Client: The target is the ProQ/FinO domain-containing protein from Escherichia coli: MLLPVKKKKKRRRFPRQPHWTHEFTHDCVEKVKSLFPHLRAEGGGFLPLKIGITNDFAAFLTEHPETELTLDEWSCAISCITTRQVYLQRTAVAGIPRYGLDGLPAGQVSECDALNARRWLAVREQQKLKMKTMQEQSASTEKTER

The starting minibinder is: MDLDELAELLKDFYNYEYYELYRALERGDLETAERIMGYLFYDEEDEEFKEFFRQALELIKKKKKQ

Predicted structure:
């Protein structure tokens, strides 16, 4: 029997840090929403973000040292924001504008990035199918065991 | 479904949140598992994911009570 080989080729969508718990991540996202409300999109989530926006945030911190959001917290929040379904749907179309930290247009979603977003959306659909299959099997088993 | 089946399913989902939840279930830390599953449930936008997460959350709560 061949051992199943799970590809560990950075299939996780963002760097995993031990302290980036779900609670910590939630707090970080709320901080980013509060500091940059102009980057929020109608219908939920965020507008497509500029490539390199984290470097812009680092520079922003230099100019505004009183900011109550660290680069680590920003990175945690951005990793979460950019992997949510609504964000992936928004970025699945090439040519859609991206927005910089100042809220102004700064580049566009590339063909490569749109393809990547579509691939992750397909992964989510596969996950839903597996979940539905498990739910159906569990429901059938519970009825039989009554 | 039972907790072993839930953990096995989550193991294949390589997202950050699912990995933390899998690890909590693996070590039997049901307090942590409940917190993570609760956040997944409340934050989820897709109704099919949300329903699955609701069921998983109820399973964890039941096991906490024996």
């Amino acid at each position: 029997m061949l051992l199943p080989v799970k590809k560990k080729k950075k299939r996780r969508r963002f760097p995993r840090q031990p302290h980036w718990t779900h609670e910590f991540t939630h707090d970080c996202v709320e901080k980013v929403k509060s500091l940059f409300p102009h980057l929020r999109a109608e219908g939920g989530g965020f507008l497509p973000l500029k490539i390199g926006i984290t470097n812009d945030f680092a520079a922003f911190l230099t100019e505004h040292p009183e900011t109550e959001l660290t680069l680590d917290e920003w990175s945690c929040a951005i990793s979460c924001i950019t992997t949510r379904q609504v964000y992936l749907q928004r970025t699945a179309v090439a040519g859609i504008p991206r927005y910089g930290l100042d809220g102004l247009p700064a580049g566009q979603v590339s063909e490569c990035d749109a393809l990547n977003a579509r691939r992750w959306l397909a992964v989510r659909e596969q996950q839903k199918l597996k979940m539905k299959t498990m739910q159906e099997q569990s429901a059938s088993t519970e009825k039989t065991e009554r | 479904m039972d907790l072993d089946e839930l953990a096995e399913l989550l193991k294949d989902f390589y997202n950050y949140e699912y990995y933390e939840l899998y690890r909590a279930l693996e070590r039997g830390d049901l307090e942590t598992a409940e917190r993570i599953m609760g956040y997944l449930f409340y934050d989820e936008e897709d109704e099919e994911f949300k329903e699955f997460f609701r069921q998983a959350l109820e399973l964890i709560k039941k096991k906490k009570k024996q």

Consultant: Every structure and every effect on binding discussed here is a computed prediction, not a measurement.

Client: Binder Ile36, in helix 3, only grazes the target's His22. What does Ile36Ala do?

Consultant: Predicted affinity is higher, so this variant becomes the reference. Ala36 packs against His22, as does binder Leu40, and binder Glu17 gains a backbone hydrogen bond to it. The smaller side chain probably lets the histidine settle closer.

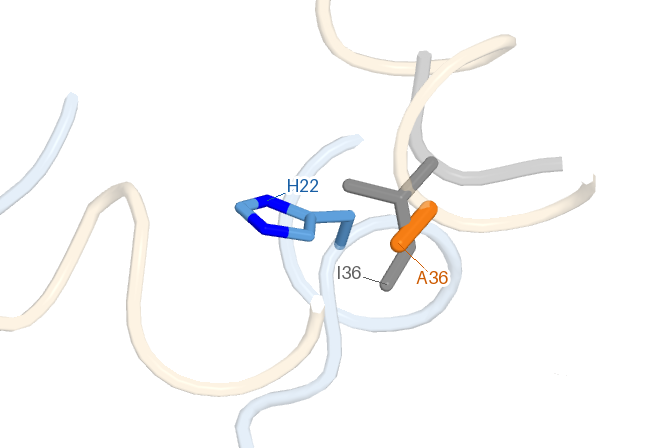
Ile36Ala beside target His22, with the old side chain in gray, the new one in orange and target residues in blue. Dashes in these pictures mark polar contacts in a single prediction; the text counts only contacts that most of the models share.

Client: Binder Glu48, in helix 4, forms salt bridges with target Lys128 and Lys132. What about Glu48Asp?

Consultant: It outperforms the reference in silico and is carried forward. Asp48 lies against both lysines but bridges only to Lys132. The negative charge still suits this basic patch, though the contacts do not explain why the shorter acid does better.

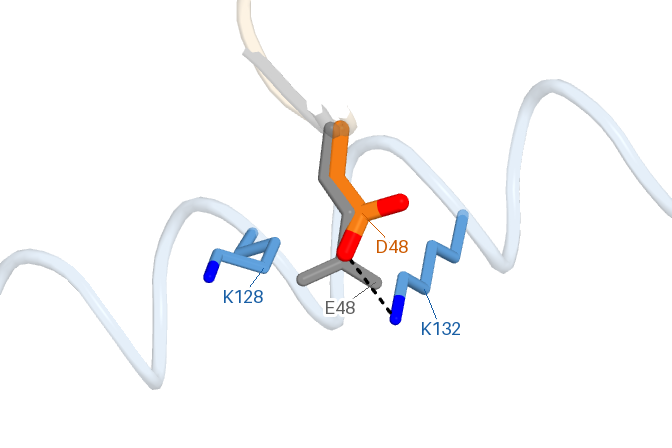
Glu48Asp with target Lys128 and Lys132.

Client: In binder helix 1, Leu9 rests on target Lys130 and Met134, and Phe13 on Gln127, Lys130 and Met131. How does Leu9Pro/Phe13Ile fare?

Consultant: The pair is predicted to weaken binding greatly. Pro9 touches only Met134, while Ile13 keeps the old partners and adds a backbone hydrogen bond to Gln127. Proline may distort the helix, and isoleucine may fill the site less well, but their effects cannot be separated.

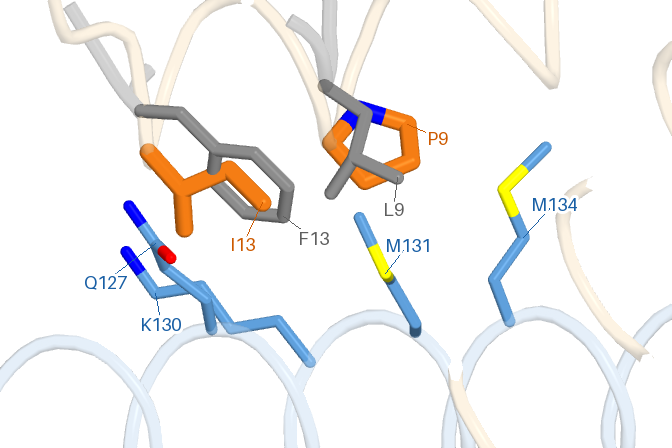
Leu9Pro/Phe13Ile with target Gln127, Lys130, Met131 and Met134.

Client: Binder Glu5, also in helix 1, just brushes target Met134. And Glu5Lys?

Consultant: Predicted affinity is essentially unchanged, so the reference stays. Lys5 is just as peripheral, although binder Leu9 picks up target Met131. Charge seems to matter little at this edge.

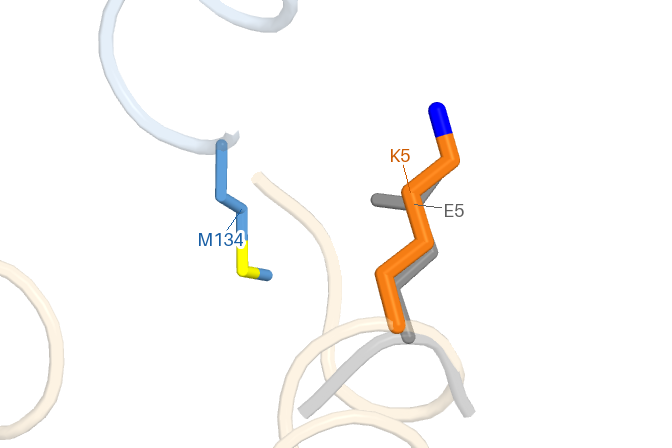
Glu5Lys near target Met134.

Client: Binder Tyr39, in helix 3, lies across target His22, Glu23 and His26. What happens with Tyr39Asn?

Consultant: It scores far below the reference. Asn39 hardly reaches His22 or Glu23. Binder Glu17 and Leu40 lose their contacts with His22, and binder Asp43 its hydrogen bond to His26. The broad aromatic ring probably holds this patch together in a way a small amide cannot.

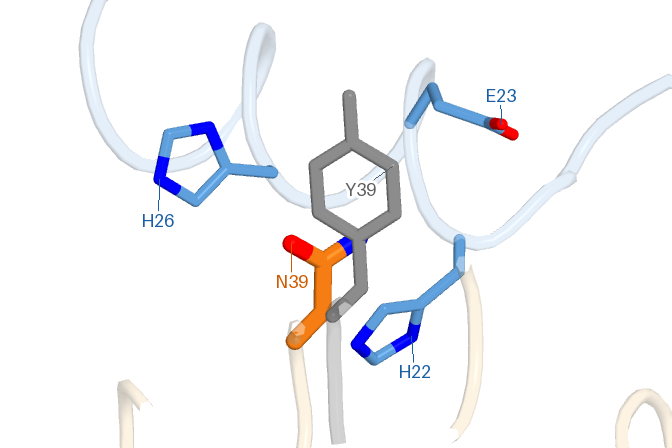
Tyr39Asn with target His22, Glu23 and His26.

Client: What about Phe13His, at the binder ring that sits on target Gln127, Lys130 and Met131?

Consultant: Predicted affinity is much lower, and the binder shifts position. His13 leaves those partners and only skims target Trp120, while the salt bridge from binder Asp12 to Lys130 disappears. A smaller, polar ring is likely a poor match for methionine and the hydrocarbon stems of its neighbours.

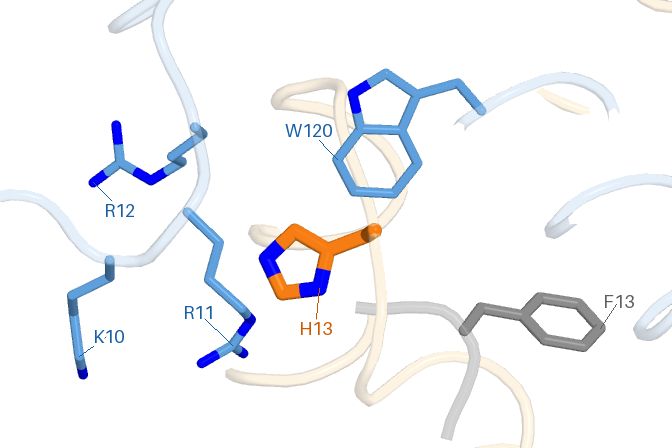
Phe13His, with the old binder overlaid on the new pose, near target Lys10, Arg11, Arg12 and Trp120.

Client: Binder Glu20, in helix 2, touches target Thr21 and His22 and hydrogen-bonds to the His22 backbone, while binder Glu5 is marginal at Met134. How does Glu5Gln/Glu20Leu compare?

Consultant: It underperforms in silico. Gln5 now packs on Met134, and Leu20 keeps His22 but loses Thr21 and the hydrogen bond, which its side chain cannot make. Since position 5 tolerates lysine, Glu20Leu is the likelier cause, though it is not tested alone.

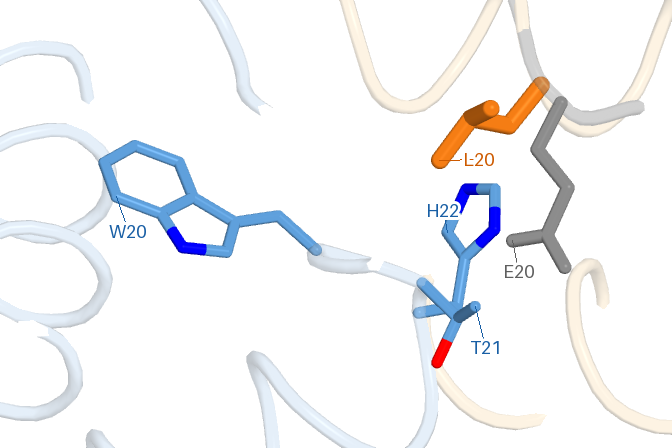
Glu20Leu with target Trp20, Thr21 and His22.

Client: Binder Arg35, in helix 3, has only slight contact with target Glu23. What follows from Arg35Glu?

Consultant: The substitution is predicted to weaken binding sharply. Glu35 finds no stable partner, and binder Asp12 and Phe13 lose target Lys130. Arg35 forms a salt bridge with Glu23 in the starting design, so the reversal plausibly turns attraction into repulsion.

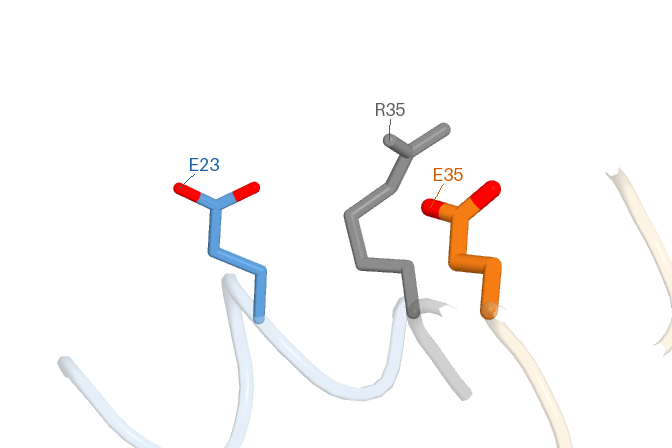
Arg35Glu near target Glu23.

Client: Binder Tyr16, in helix 2, leans on target Arg13 and Phe14, and binder Phe13 on Gln127, Lys130 and Met131. What of Phe13Val/Tyr16Glu?

Consultant: This variant falls far short of the reference in silico. Val13 retains only Gln127, and Glu16 lies against target Phe14 and Arg16. Losing aromatic surface probably hurts, but the pair does not reveal each substitution's share.

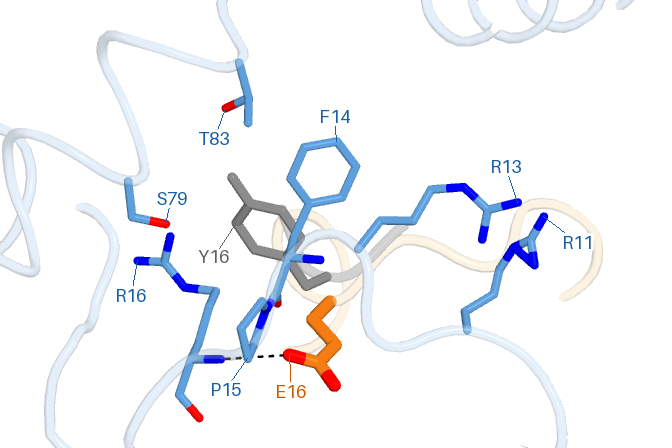
Tyr16Glu with target Arg13, Phe14, Arg16, Ser79 and Thr83 among the surrounding residues.

Client: Binder Tyr18, in helix 2, grazes target Gln127 and Met131, and binder Ala36 sits against His22. And Tyr18Ser/Ala36Leu?

Consultant: Predicted affinity drops steeply, and the binder moves. Neither new residue keeps a steady hold on the target. Leucine may crowd His22, in keeping with alanine's advantage over isoleucine, but removing the Tyr18 ring could also disturb the binder's own packing.

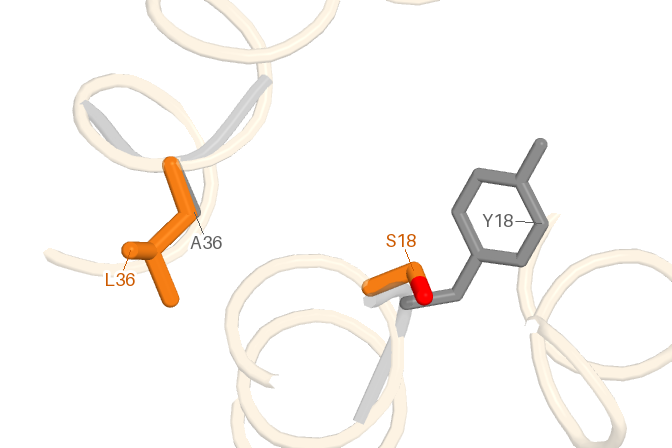
Tyr18Ser/Ala36Leu, with the old binder overlaid on the new pose and no target residue close enough to be drawn.

Client: In the binder's loops, Tyr14 lightly touches target Arg12 and Arg13, and Glu44 forms a salt bridge with Arg124. What does Tyr14Phe/Glu44Leu give?

Consultant: It scores far below the reference, and no reliable bound arrangement emerges, so new contacts cannot be described. Leucine cannot pair with the charge of Arg124, which is a plausible cause, but the loss of the Tyr14 hydroxyl may contribute.

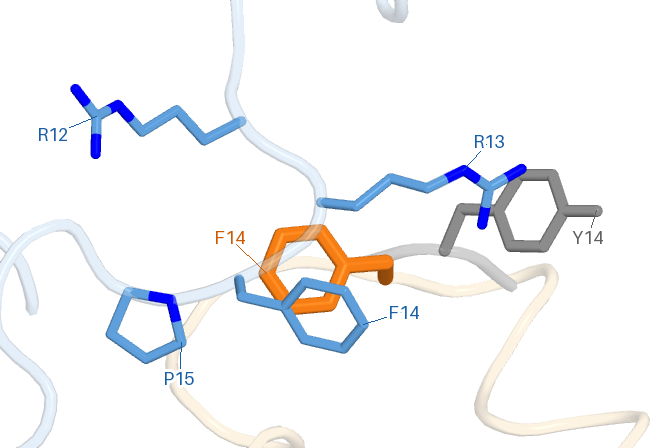
Tyr14Phe with target Arg12, Arg13, Phe14 and Pro15.

Client: Binder Arg23, in helix 2, has no lasting target contact, and binder Tyr14 skims target Arg12 and Arg13. How about Tyr14Met/Arg23Asn?

Consultant: Together they are predicted to strengthen binding, and this variant is the new reference. Met14 packs on Arg12, while Asn23 stays off the target. Binder Asp43 trades its hydrogen bond to His26 for a salt bridge with target Arg84. Flexible methionine may fit the arginine better, and shedding a positive charge may suit this basic target, but neither can be credited alone.

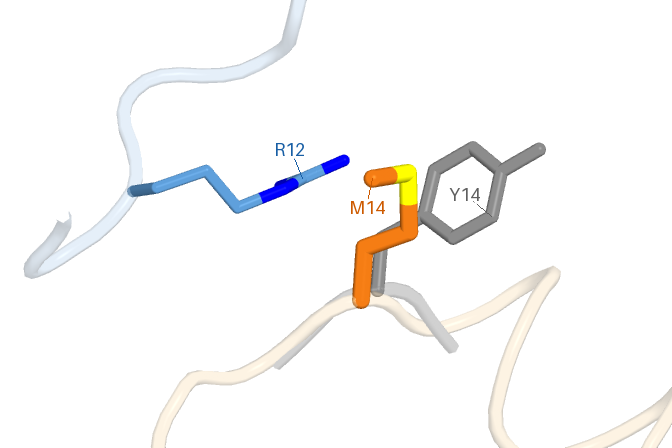
Tyr14Met with target Arg12.

Client: Binder Leu9 now rests only on target Met134. What is the effect of Leu9Phe?

Consultant: It underperforms by a wide margin in silico. Phe9 reaches Lys130, Met131 and Met134, but binder Phe13 and Phe53 lose Met131, and binder Asn15 loses its hydrogen bond to Gln127. The larger ring appears to gain its contacts by displacing its neighbours.

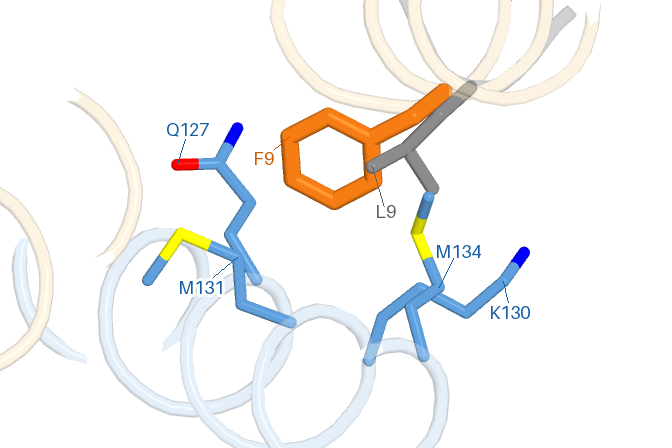
Leu9Phe with target Gln127, Lys130, Met131 and Met134.

Client: Binder Gln55, in helix 4, packs against target Gln135 and hydrogen-bonds to it. And Gln55Lys?

Consultant: It scores about level with the reference, which is retained. Lys55 makes only glancing contact with Gln135, suggesting that this hydrogen bond adds little, perhaps because water can replace it.

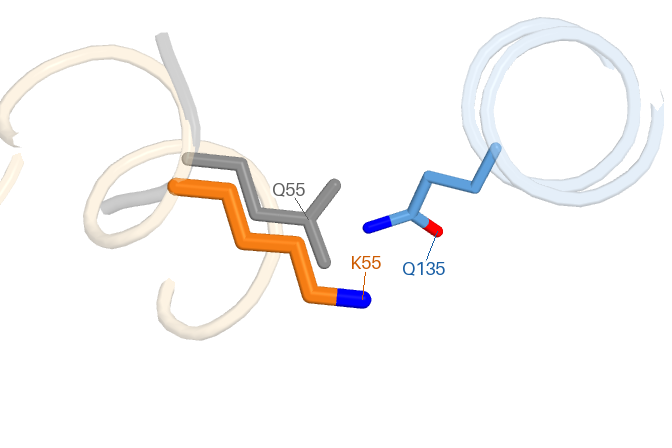
Gln55Lys beside target Gln135.

Client: Binder Phe49, in helix 4, nestles among target Arg124, Gln127, Lys128 and Met131. What does Phe49Tyr change?

Consultant: Predicted affinity is far lower. Tyr49 hydrogen-bonds to Gln127 and the Arg124 backbone, yet binder Asn15 loses its bond to Gln127, and binder Asp43 its bridge to Arg84. The hydroxyl probably competes with Asn15 and is costly to bury in a snug site.

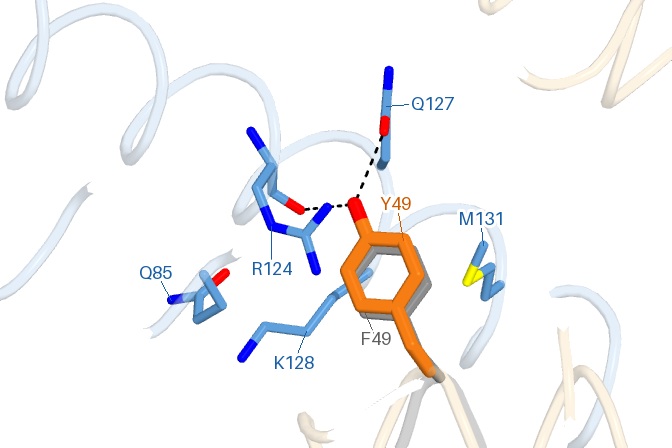
Phe49Tyr with target Gln85, Arg124, Gln127, Lys128 and Met131.

Client: Binder Phe13 still covers target Gln127, Lys130 and Met131. How does Phe13Val do by itself?

Consultant: It is predicted to weaken binding severely, and the pose changes. Val13 touches Gln127 and Lys130, with a backbone hydrogen bond to Gln127, but misses Met131. Being hydrophobic is apparently not enough: every replacement tried here lacks phenylalanine's large nonpolar ring.

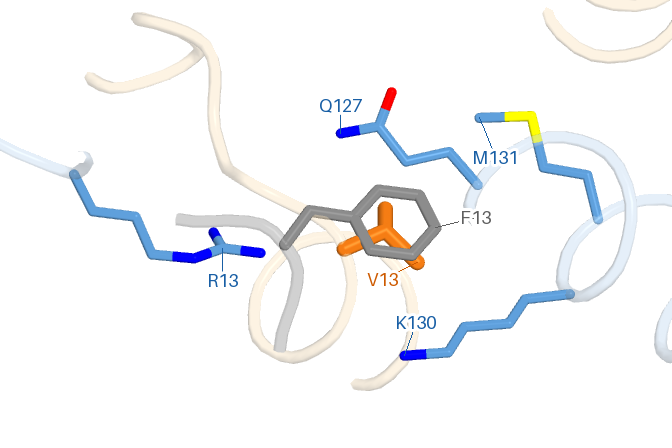
Phe13Val with target Arg13, Gln127, Lys130 and Met131.

Client: Which design is best overall?

Consultant: The one carrying Tyr14Met/Arg23Asn/Ile36Ala/Glu48Asp, which far outperforms the start in silico and has a confidently predicted interface.

Its sequence is: MDLDELAELLKDFMNYEYYELYNALERGDLETAERAMGYLFYDEEDEDFKEFFRQALELIKKKKKQ

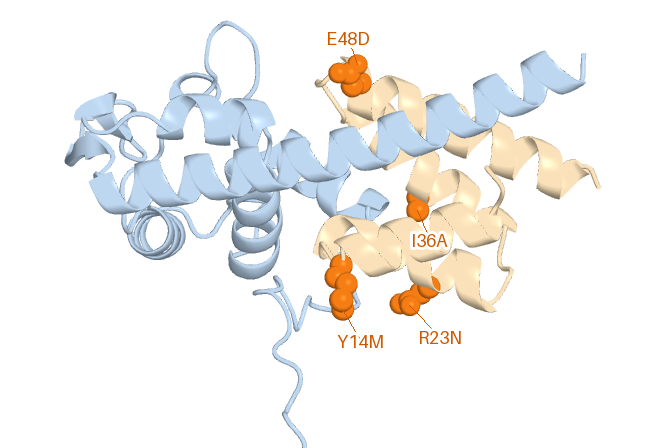
The final complex, with the target in pale blue, the binder in pale orange and the side chains that differ from the start as orange spheres.

Client: So what does this target want from a binder?

Consultant: The predictions favor closely fitted nonpolar side chains along the target helix from Arg124 to Gln135. Binder Phe13 and Phe49 do best as phenylalanine and Leu9 as leucine, with Phe52 and Phe53, both untested, completing the cover around Met131. At the second patch, around target His22, they favor aromatic Tyr39, small Ala36, positive Arg35 near Glu23, and probably a hydrogen-bond acceptor such as Glu20.

Acidic binder residues meet the target's positive charges: Asp12 with Lys130, Asp43 with Arg84, Glu44 with Arg124, Asp46 with Lys128 and Asp48 with Lys132. Met14 and Asn23 are favored as a pair, while positions 5 and 55 tolerate lysine.

The predictions argue against smaller or polar residues at binder positions 13 and 39, extra bulk at 9 and probably 36, a hydroxyl at 49, and negative charge at 35. Proline in helix 1 and loss of the Glu44 charge are also suspect, though each appears only alongside another substitution.